A lone glutamate supplies the only acidic side chain in this binding site, which also holds several arginines and a run of hydrophobic helical surface. The target is a transglycosylase SLT domain-containing protein from Betaproteobacteria, and the design is a 68-residue minibinder with three helices. All structures and effects on binding here are computed, and none has been tested by experiment.

Target sequence: MKLAHFLIIGAAMTTALPTLAAPSHQINTVGMTQPRFNDLAAQCTNAVHPNTLQAVARVESGFNPYAIGVVRGSLKRQPRTLAEAVATAKSLHAQGKNFSMGLMQVNRYNLAAYGLNYETVFEPCKNINAGAKILKSCFDRAGGNGQAA

Starting binder: SIYRAIFEEMSEDELREDKEILKEIVKAMEKSGFPDADSEKQEANADQYQRLKSIKDAIEEYLKEQEQ

Computed backbone of the complex, before any changes:
Amino acid sequence: MKLAHFLIIGAAMTTALPTLAAPSHQINTVGMTQPRFNDLAAQCTNAVHPNTLQAVARVESGFNPYAIGVVRGSLKRQPRTLAEAVATAKSLHAQGKNFSMGLMQVNRYNLAAYGLNYETVFEPCKNINAGAKILKSCFDRAGGNGQAA
Amino acid sequence: SIYRAIFEEMSEDELREDKEILKEIVKAMEKSGFPDADSEKQEANADQYQRLKSIKDAIEEYLKEQEQ
Repeated sequence: MKLAHFLIIGAAMTTALPTLAAPSHQINTVGMTQPRFNDLAAQCTNAVHPNTLQAVARVESGFNPYAIGVVRGSLKRQPRTLAEAVATAKSLHAQGKNFSMGLMQVNRYNLAAYGLNYETVFEPCKNINAGAKILKSCFDRAGGNGQAA
Repeated sequence: SIYRAIFEEMSEDELREDKEILKEIVKAMEKSGFPDADSEKQEANADQYQRLKSIKDAIEEYLKEQEQ
């Protein structure tokens, strides 16, 4: 089975669960608090409403800036540091895996379009900014102004 | 569902707010069209859609169980 939960990184202090969950438990070791995330989101972008960014980051990464989610797969353990996250992403790339990274789970195939690479995608502000633009692009194509923004 | 431990640590108000936000995001993704899963960029968009929709559905199921 893939991990037990959202995105495991947070709620399951039954640790080592994949990125599908467990935000509250992982917050104590790696993730940031929701108020800290909210402050960053407001500083880093105005493309999407902070409440929408909070909801997405909560469910995607559990507010873990180093979270990595593998499409149709899982990691045995989530990265705990920037260096480990970068090394893991590069390893997954070499294996030909499809995966998403960071607070907003920016997918490897969206990096170039948003000026990111495996070194910079885990920086909280850059990740939030790119994630917000991806969501805004979706809302704009759908004809909405991003109210969930 | 695999999200149960997460939801148990959230208030009902937080769960309902997240559900509504995810509903709007999922609706926008469906309306804008999401790509064929056979291409890399299309697979990326489809994967995000499937995750967010799955989480929204899981919140709905969890909230329904709490009403019983």

Binder helix 2 lies along target Thr52, Ala55, Arg58 and Phe139, while helix 3 meets target Val59, Glu60, Arg72 and Tyr109. Each candidate edits the parent sequence, the best binder so far.

## Candidate 1: position 14

Problem: What does E14Q, which removes a negative charge from helix 2, do?

Solution: It is predicted to improve binding. Glu14 has no steady partner, whereas Gln14 packs against target Arg58 in a shifted pose. The gain may come from this packing, since charge alone would favor glutamate beside arginine. E14Q enters the parent sequence.

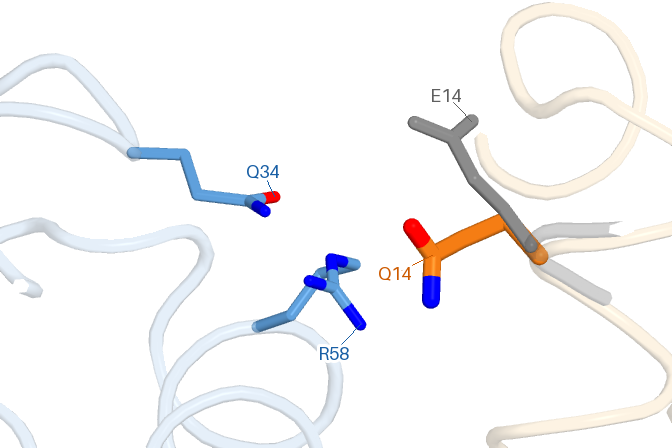
E14Q with target Gln34 and Arg58, showing the old side chain in gray, the new one in orange and target residues in blue. These views use one predicted model apiece and draw its polar contacts as dashes; only those that persist from model to model count as bonds in the text.

## Candidate 2: position 12

Problem: Does E12I, a hydrophobic edit two residues away, matter?

Solution: Predicted binding is about the same. The pose moves, but neither side chain settles against the target, so the isoleucine has nothing to pack on there. The parent sequence stands.

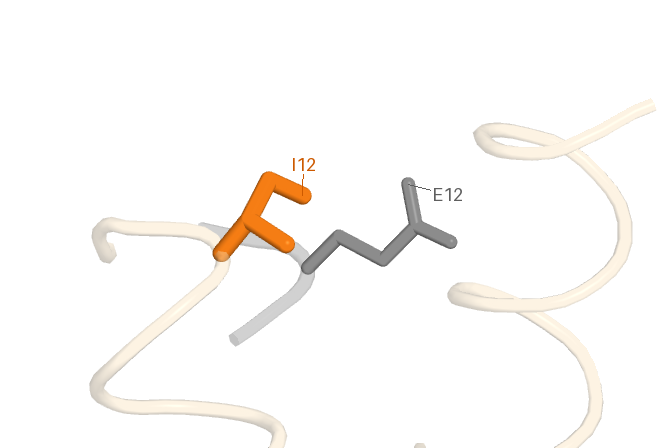
E12I, with no target residue near enough to draw.

## Candidate 3: position 3

Problem: How does Y3H, in helix 1, fare?

Solution: It is a comparable predicted binder and is not kept. Tyr3 touches target Phe6 in the starting design, but has no lasting contact in the current parent sequence, and neither does His3.

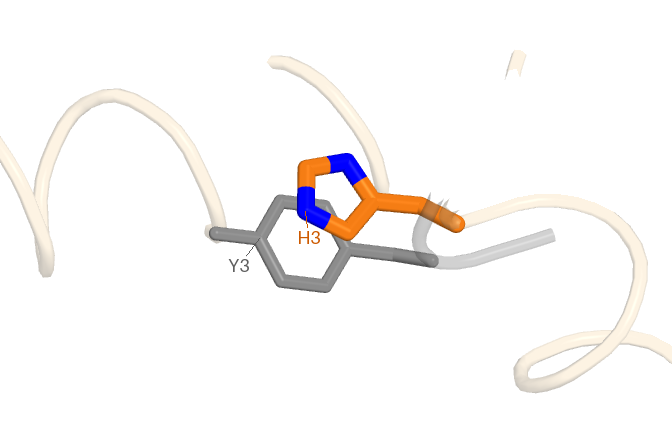
Y3H, with no target residue within drawing range.

## Candidate 4: position 25

Problem: What follows from I25F, which puts an aromatic ring midway along helix 2?

Solution: The candidate is expected to be a far weaker binder. Ile25 packs on target Thr52 and Phe139. Phe25 keeps target Phe139, but exchanges Thr52 for Leu135 and Cys138 as the pose shifts. The ring suits these hydrophobic neighbors chemically, so its size or shape is the likelier problem. Ile25 stays.

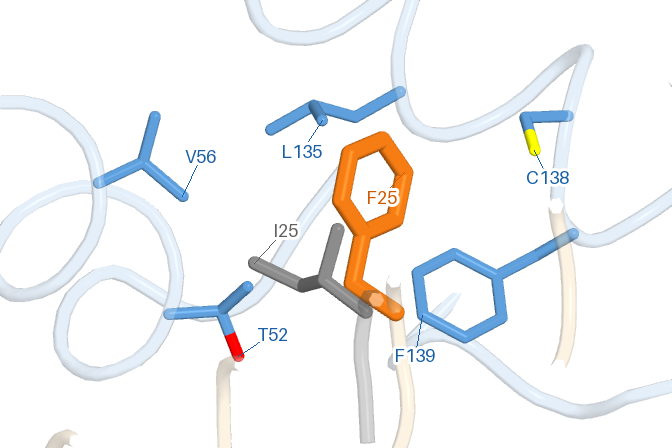
I25F among target Thr52, Val56, Leu135, Cys138 and Phe139.

## Candidate 5: positions 48 and 51

Problem: What happens to helix 3 with Q48E+R51V?

Solution: The binder is far less likely to bind, by the model. In the parent sequence, Arg51 packs against target Glu60 and forms a salt bridge with it, while Gln48 grazes target Glu60 and Ile134. The candidate cannot be placed reliably, so its contacts are unknown. Removing a positive partner and adding an acid near that glutamate could both hurt. The pair is discarded.

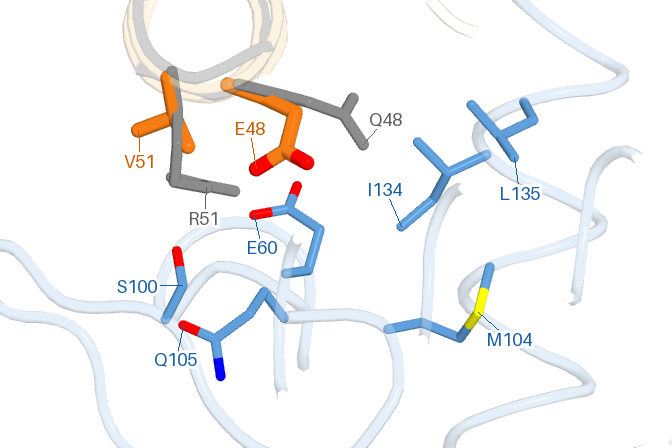
Q48E+R51V laid onto the earlier pose, near target Glu60, Ile134 and Leu135.

## Candidate 6: positions 31 and 52

Problem: How does K31M+L52N, with one edit in helix 2 and one in helix 3, compare?

Solution: It is a much poorer predicted binder and is dropped. Met31 still packs on target Ala142 but loses the lysine's hydrogen bond to that backbone. Asn52 only brushes target Glu60, where Leu52 packs, and binder Arg51 loses its packing there too. A polar side chain may suit position 52 badly, though the two edits cannot be separated.

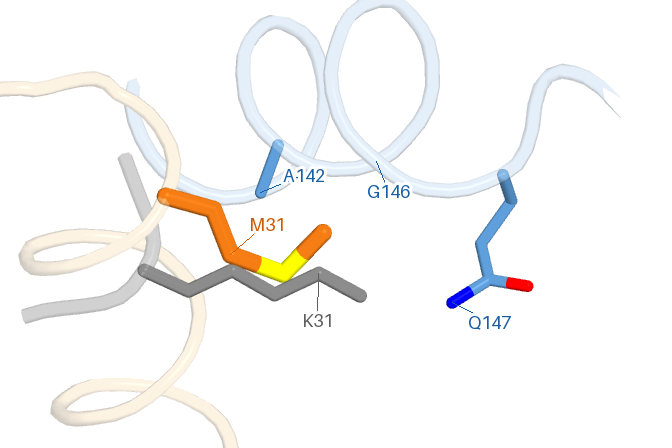
K31M beside target Ala142, Gly146 and Gln147.

## Candidate 7: both helices and their loop

Problem: What is the net effect of Q14E+F34Y+D36V+D47E?

Solution: The set is predicted to impair binding. Glu14 gives up the packing on target Arg58 and hardly reaches target Gln34. In the binder's loop, Tyr34 gains target Cys138, while position 36 remains free. Glu47 packs on target Val71 just as Asp47 does. Undoing E14Q is a plausible cause, given the first candidate. None of these edits is kept.

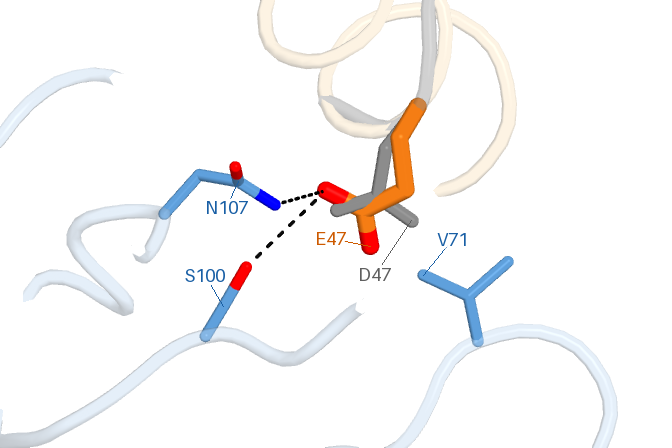
D47E near target Val71, Ser100 and Asn107.

## Candidate 8: position 8

Problem: Does the charge reversal E8R in helix 1 make a difference?

Solution: Expected binding hardly changes. Neither residue holds a steady target contact, which probably explains why either charge is tolerated. Glu8 stays.

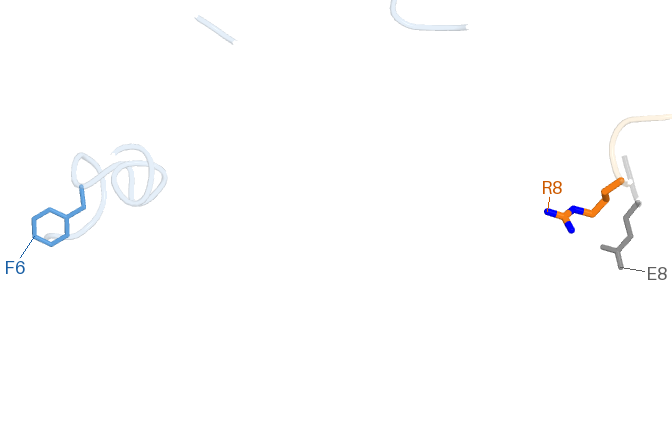
E8R with target Phe6.

## Candidate 9: positions 32 and 36

Problem: What comes of S32L+D36N, around the end of helix 2?

Solution: The candidate is about as likely to bind, by the model, and is set aside. Leu32 adds target Cys138 to the serine's contacts with target Arg141 and Ala142, while position 36 stays unengaged. In the shifted pose, binder Ile25 reaches target Leu135 and binder Gln48 hydrogen-bonds to target Glu60. However, binder Lys31 loses its hydrogen bond and binder Glu40 leaves target Tyr109, so gains and losses may cancel.

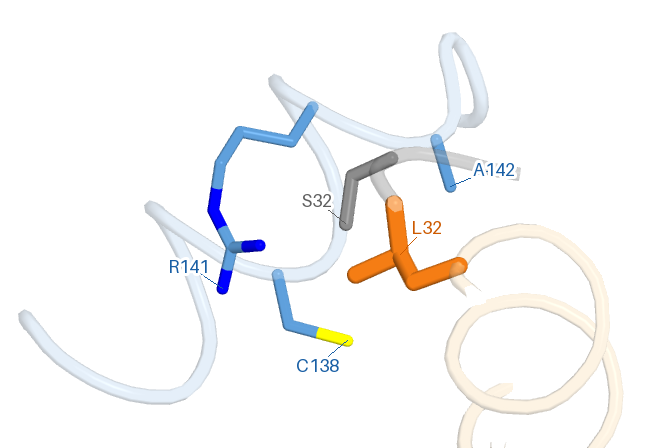
S32L against target Cys138, Arg141 and Ala142.

## Candidate 10: positions 2 and 4

Problem: How does I2M+R4L, at the binder's N-terminus, fare?

Solution: It is a similar predicted binder. Neither position engages the target steadily before or after, and the parent sequence is unchanged.

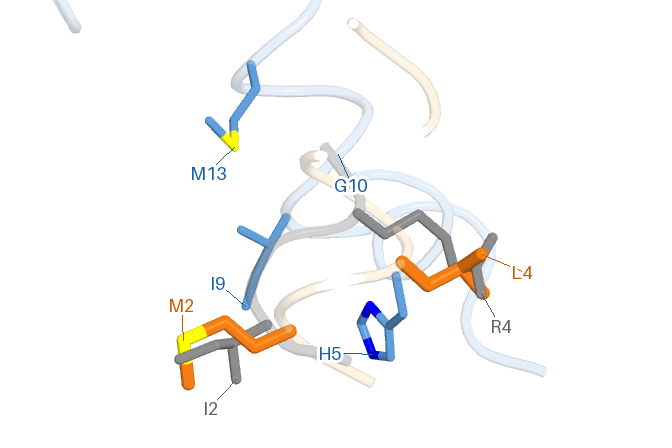
I2M+R4L near target His5, Ile9, Gly10 and Met13.

## Candidate 11: positions 2 and 65

Problem: What about I2M+E65R, which alters both ends of the binder?

Solution: Predicted binding stays roughly level. Position 2 again finds no stable partner, and position 65, late in helix 3, has none with either charge. Neither edit is adopted.

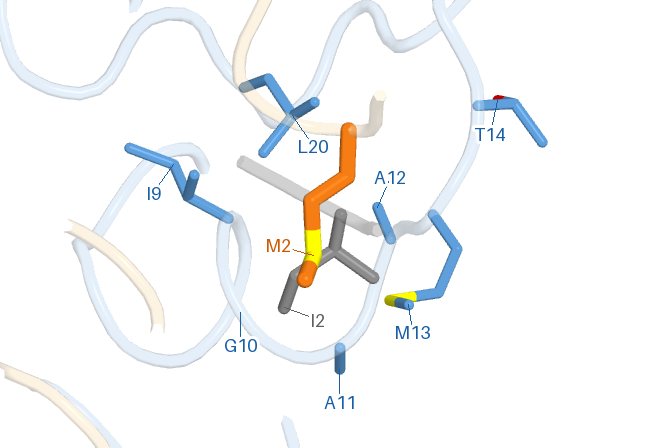
I2M near target Ile9, Met13, Thr14 and Leu20.

## Candidate 12: position 40

Problem: What does E40P, a proline near the start of helix 3, do?

Solution: The candidate is expected to be a stronger binder. Pro40 keeps the glutamate's packing on target Tyr109 and adds a hydrogen bond from its backbone to target Asn98. Proline often fits a helix's first turn, and its rigidity may hold this backbone in place.

As the pose shifts, binder Glu17, Ile25 and Glu43 gain packing on target Asn51, Leu135 and Val71, respectively. Binder Arg51 and Leu52 stop packing on target Glu60, and binder Lys31 loses its hydrogen bond, so those contacts appear dispensable. E40P joins the parent sequence.

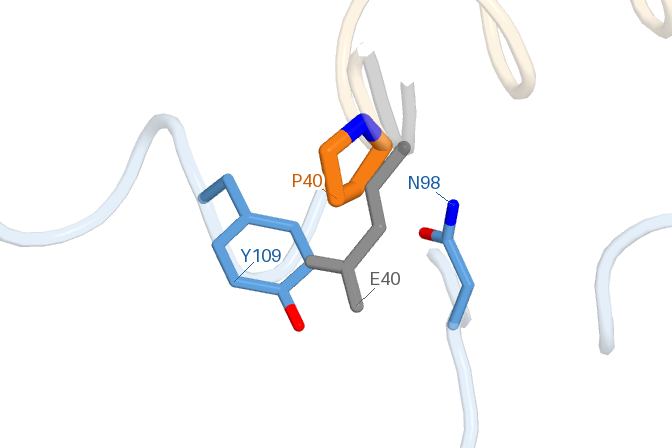
E40P with target Asn98 and Tyr109, the old binder laid onto the new pose.

## Candidate 13: positions 5 and 40

Problem: What is the result of A5G+P40V?

Solution: It is a poorer predicted binder. Val40 still packs on target Tyr109, but the backbone bond to target Asn98 disappears, and binder Glu17 leaves target Asn51. Position 5 has no steady contact either way. Losing the proline is the likelier cause, although glycine could also loosen helix 1. Ala5 and Pro40 stay.

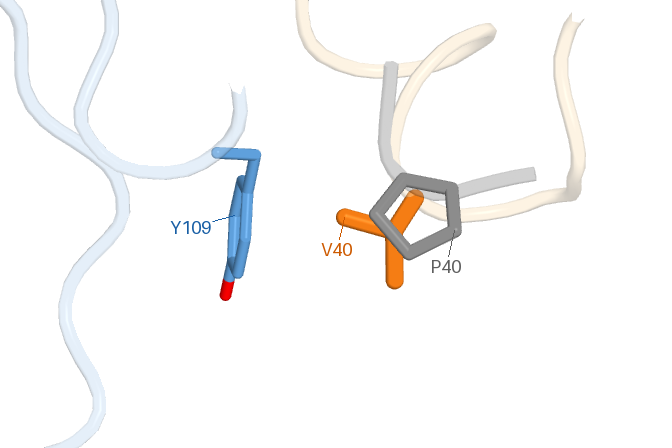
P40V beside target Tyr109, the old binder laid onto the new pose.

## Candidate 14: all three helices

Problem: How does I6Q+I21A+Q48S+I55Y compare?

Solution: The set is predicted to improve binding. Gln6 reaches target Pro18, where Ile6 has no steady partner. Ile21 covers target Asn51, Thr52 and Ala55, while Ala21 keeps only Thr52, and binder Leu22 now packs on Ala55. The smaller side chain may let helix 2 settle differently.

Ser48 preserves the glutamine's hydrogen bond to target Glu60, and Tyr55 preserves the isoleucine's packing on target Val59. No single edit can take the credit, and all four are carried forward.

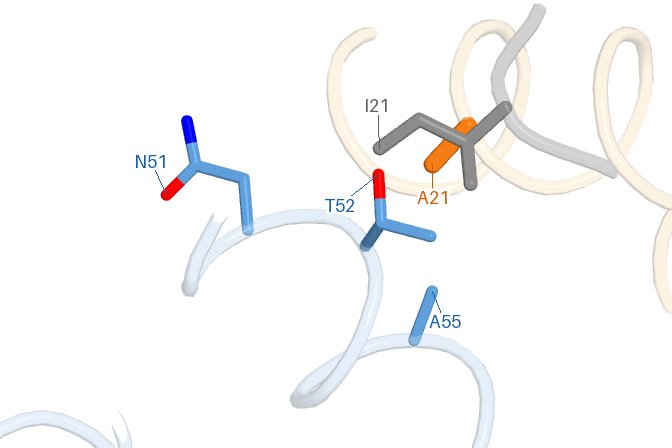
I21A facing target Asn51, Thr52 and Ala55.

## Candidate 15: positions 24 and 25

Problem: What does E24P+I25V do in the middle of helix 2?

Solution: The binder is more likely to bind, by the model. Glu24 packs on target Ala148, whereas Pro24 only skims target Phe139. Position 25 moves from target Thr52 to Leu135 and Phe139, and binder Leu22 gains target Val56. Together with I25F, this suggests that a compact side chain fits here. Proline tends to bend a helix and may also contribute. Both edits enter the parent sequence.

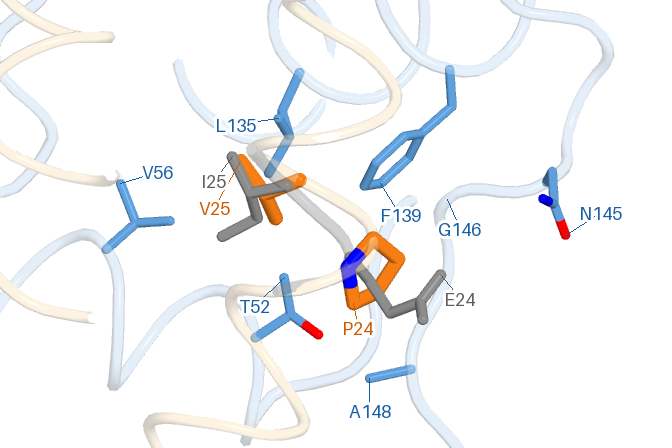
E24P+I25V near target Thr52, Val56, Leu135, Phe139 and Ala148.

## Candidate 16: positions 32 and 47

Problem: What follows from the two larger side chains of S32L+D47E?

Solution: Expected binding is about the same. Leu32 again adds target Cys138. Asp47 now barely reaches target Val71 and Arg72, while Glu47 packs on the valine and hydrogen-bonds to the arginine's backbone. Perhaps offsetting this, binder Leu22, Met29 and Ala44 lose target Val56, Cys138 and Asn107, respectively. The pair is left out.

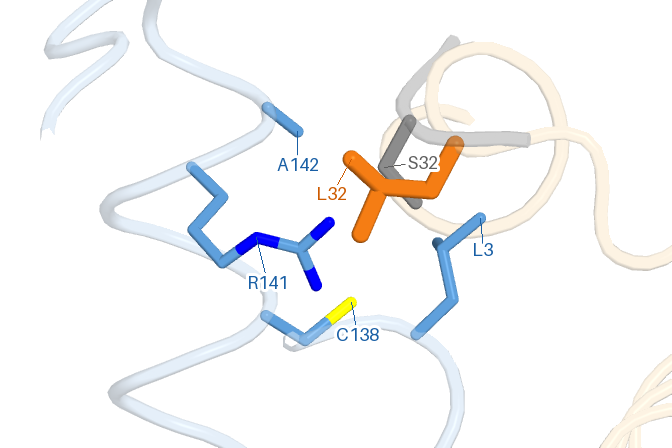
S32L near target Cys138, Arg141 and Ala142, the old binder laid onto the new pose.

## Candidate 17: position 9

Problem: Does E9Q, which neutralizes an acid in helix 1, matter?

Solution: It is an equally good predicted binder, or nearly so. Unlike Gln14, this glutamine finds no target partner, and the glutamate has none to lose. Glu9 stays.

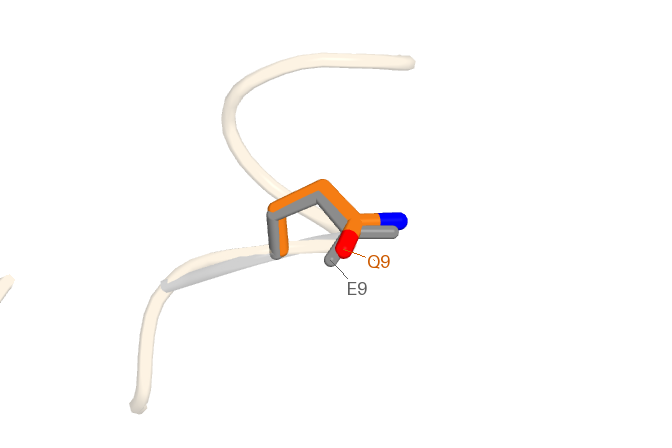
E9Q, the old binder laid onto the new pose, with no target residue close enough to draw.

## Candidate 18: position 32

Problem: What does S32L do on its own?

Solution: Predicted binding is essentially unchanged. Leu32 keeps target Arg141 and Ala142 and gains Cys138, but binder Met29 loses that same cysteine. One contact seems simply to replace the other, and Ser32 stays.

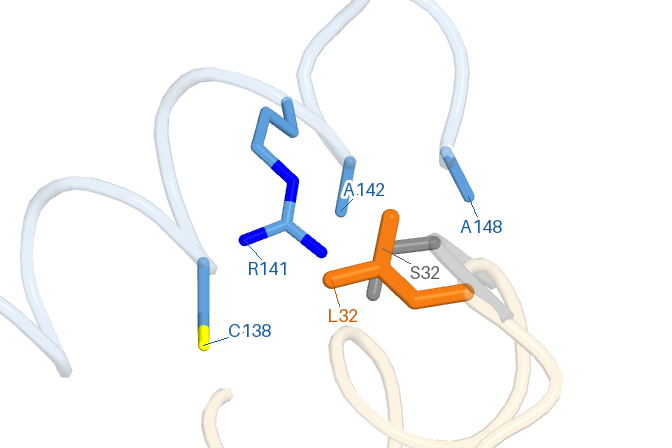
S32L with target Cys138, Arg141, Ala142 and Ala148.

## What the target wants

The best design is candidate 15, carrying I6Q+E14Q+I21A+E24P+I25V+E40P+Q48S+I55Y. It is a far better predicted binder than the start, and its interface is modeled with confidence.

Final binder: SIYRAQFEEMSEDQLREDKEALKPVVKAMEKSGFPDADSPKQEANADSYQRLKSYKDAIEEYLKEQEQ

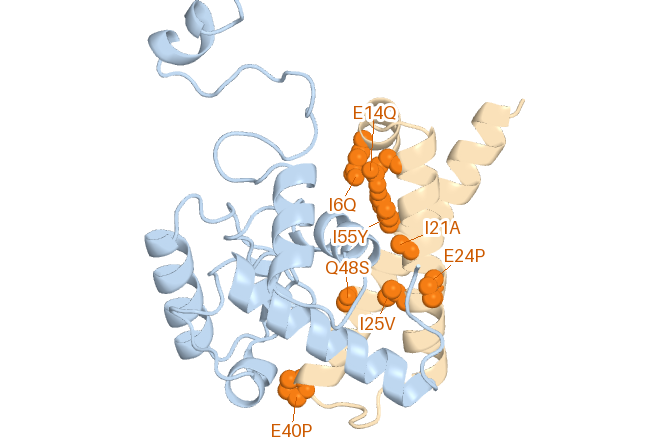
The final complex, with the target in pale blue, the binder in pale orange and side chains that differ from the start as orange spheres.

Along binder helix 2, the predictions favor a polar beginning. Gln14 packs on target Arg58 and hydrogen-bonds to target Gln34, Glu17 hydrogen-bonds to target Asn51 and Gln54, and Asp18 forms a salt bridge with target Arg58. Small to medium hydrophobic side chains follow: binder Ala21, Leu22, Val25, Ala28 and Met29 cover target Thr52, Ala55, Val56, Leu135, Cys138 and Phe139.

On binder helix 3, they favor Pro40 by target Asn98 and Tyr109, with a neutral hydrogen-bonding residue at 48 and arginine at 51 facing target Glu60. Binder Leu52 and Tyr55 supply hydrophobic packing on target Val59. Binder Glu43 pairs with target Arg72, although that position is never varied.

The predictions argue against phenylalanine at binder position 25 and against the pairs Q48E+R51V and K31M+L52N, and they prefer glutamine to glutamate at 14. Extra bulk at 32 brings no expected gain, nor do the edits confined to positions without a steady target contact.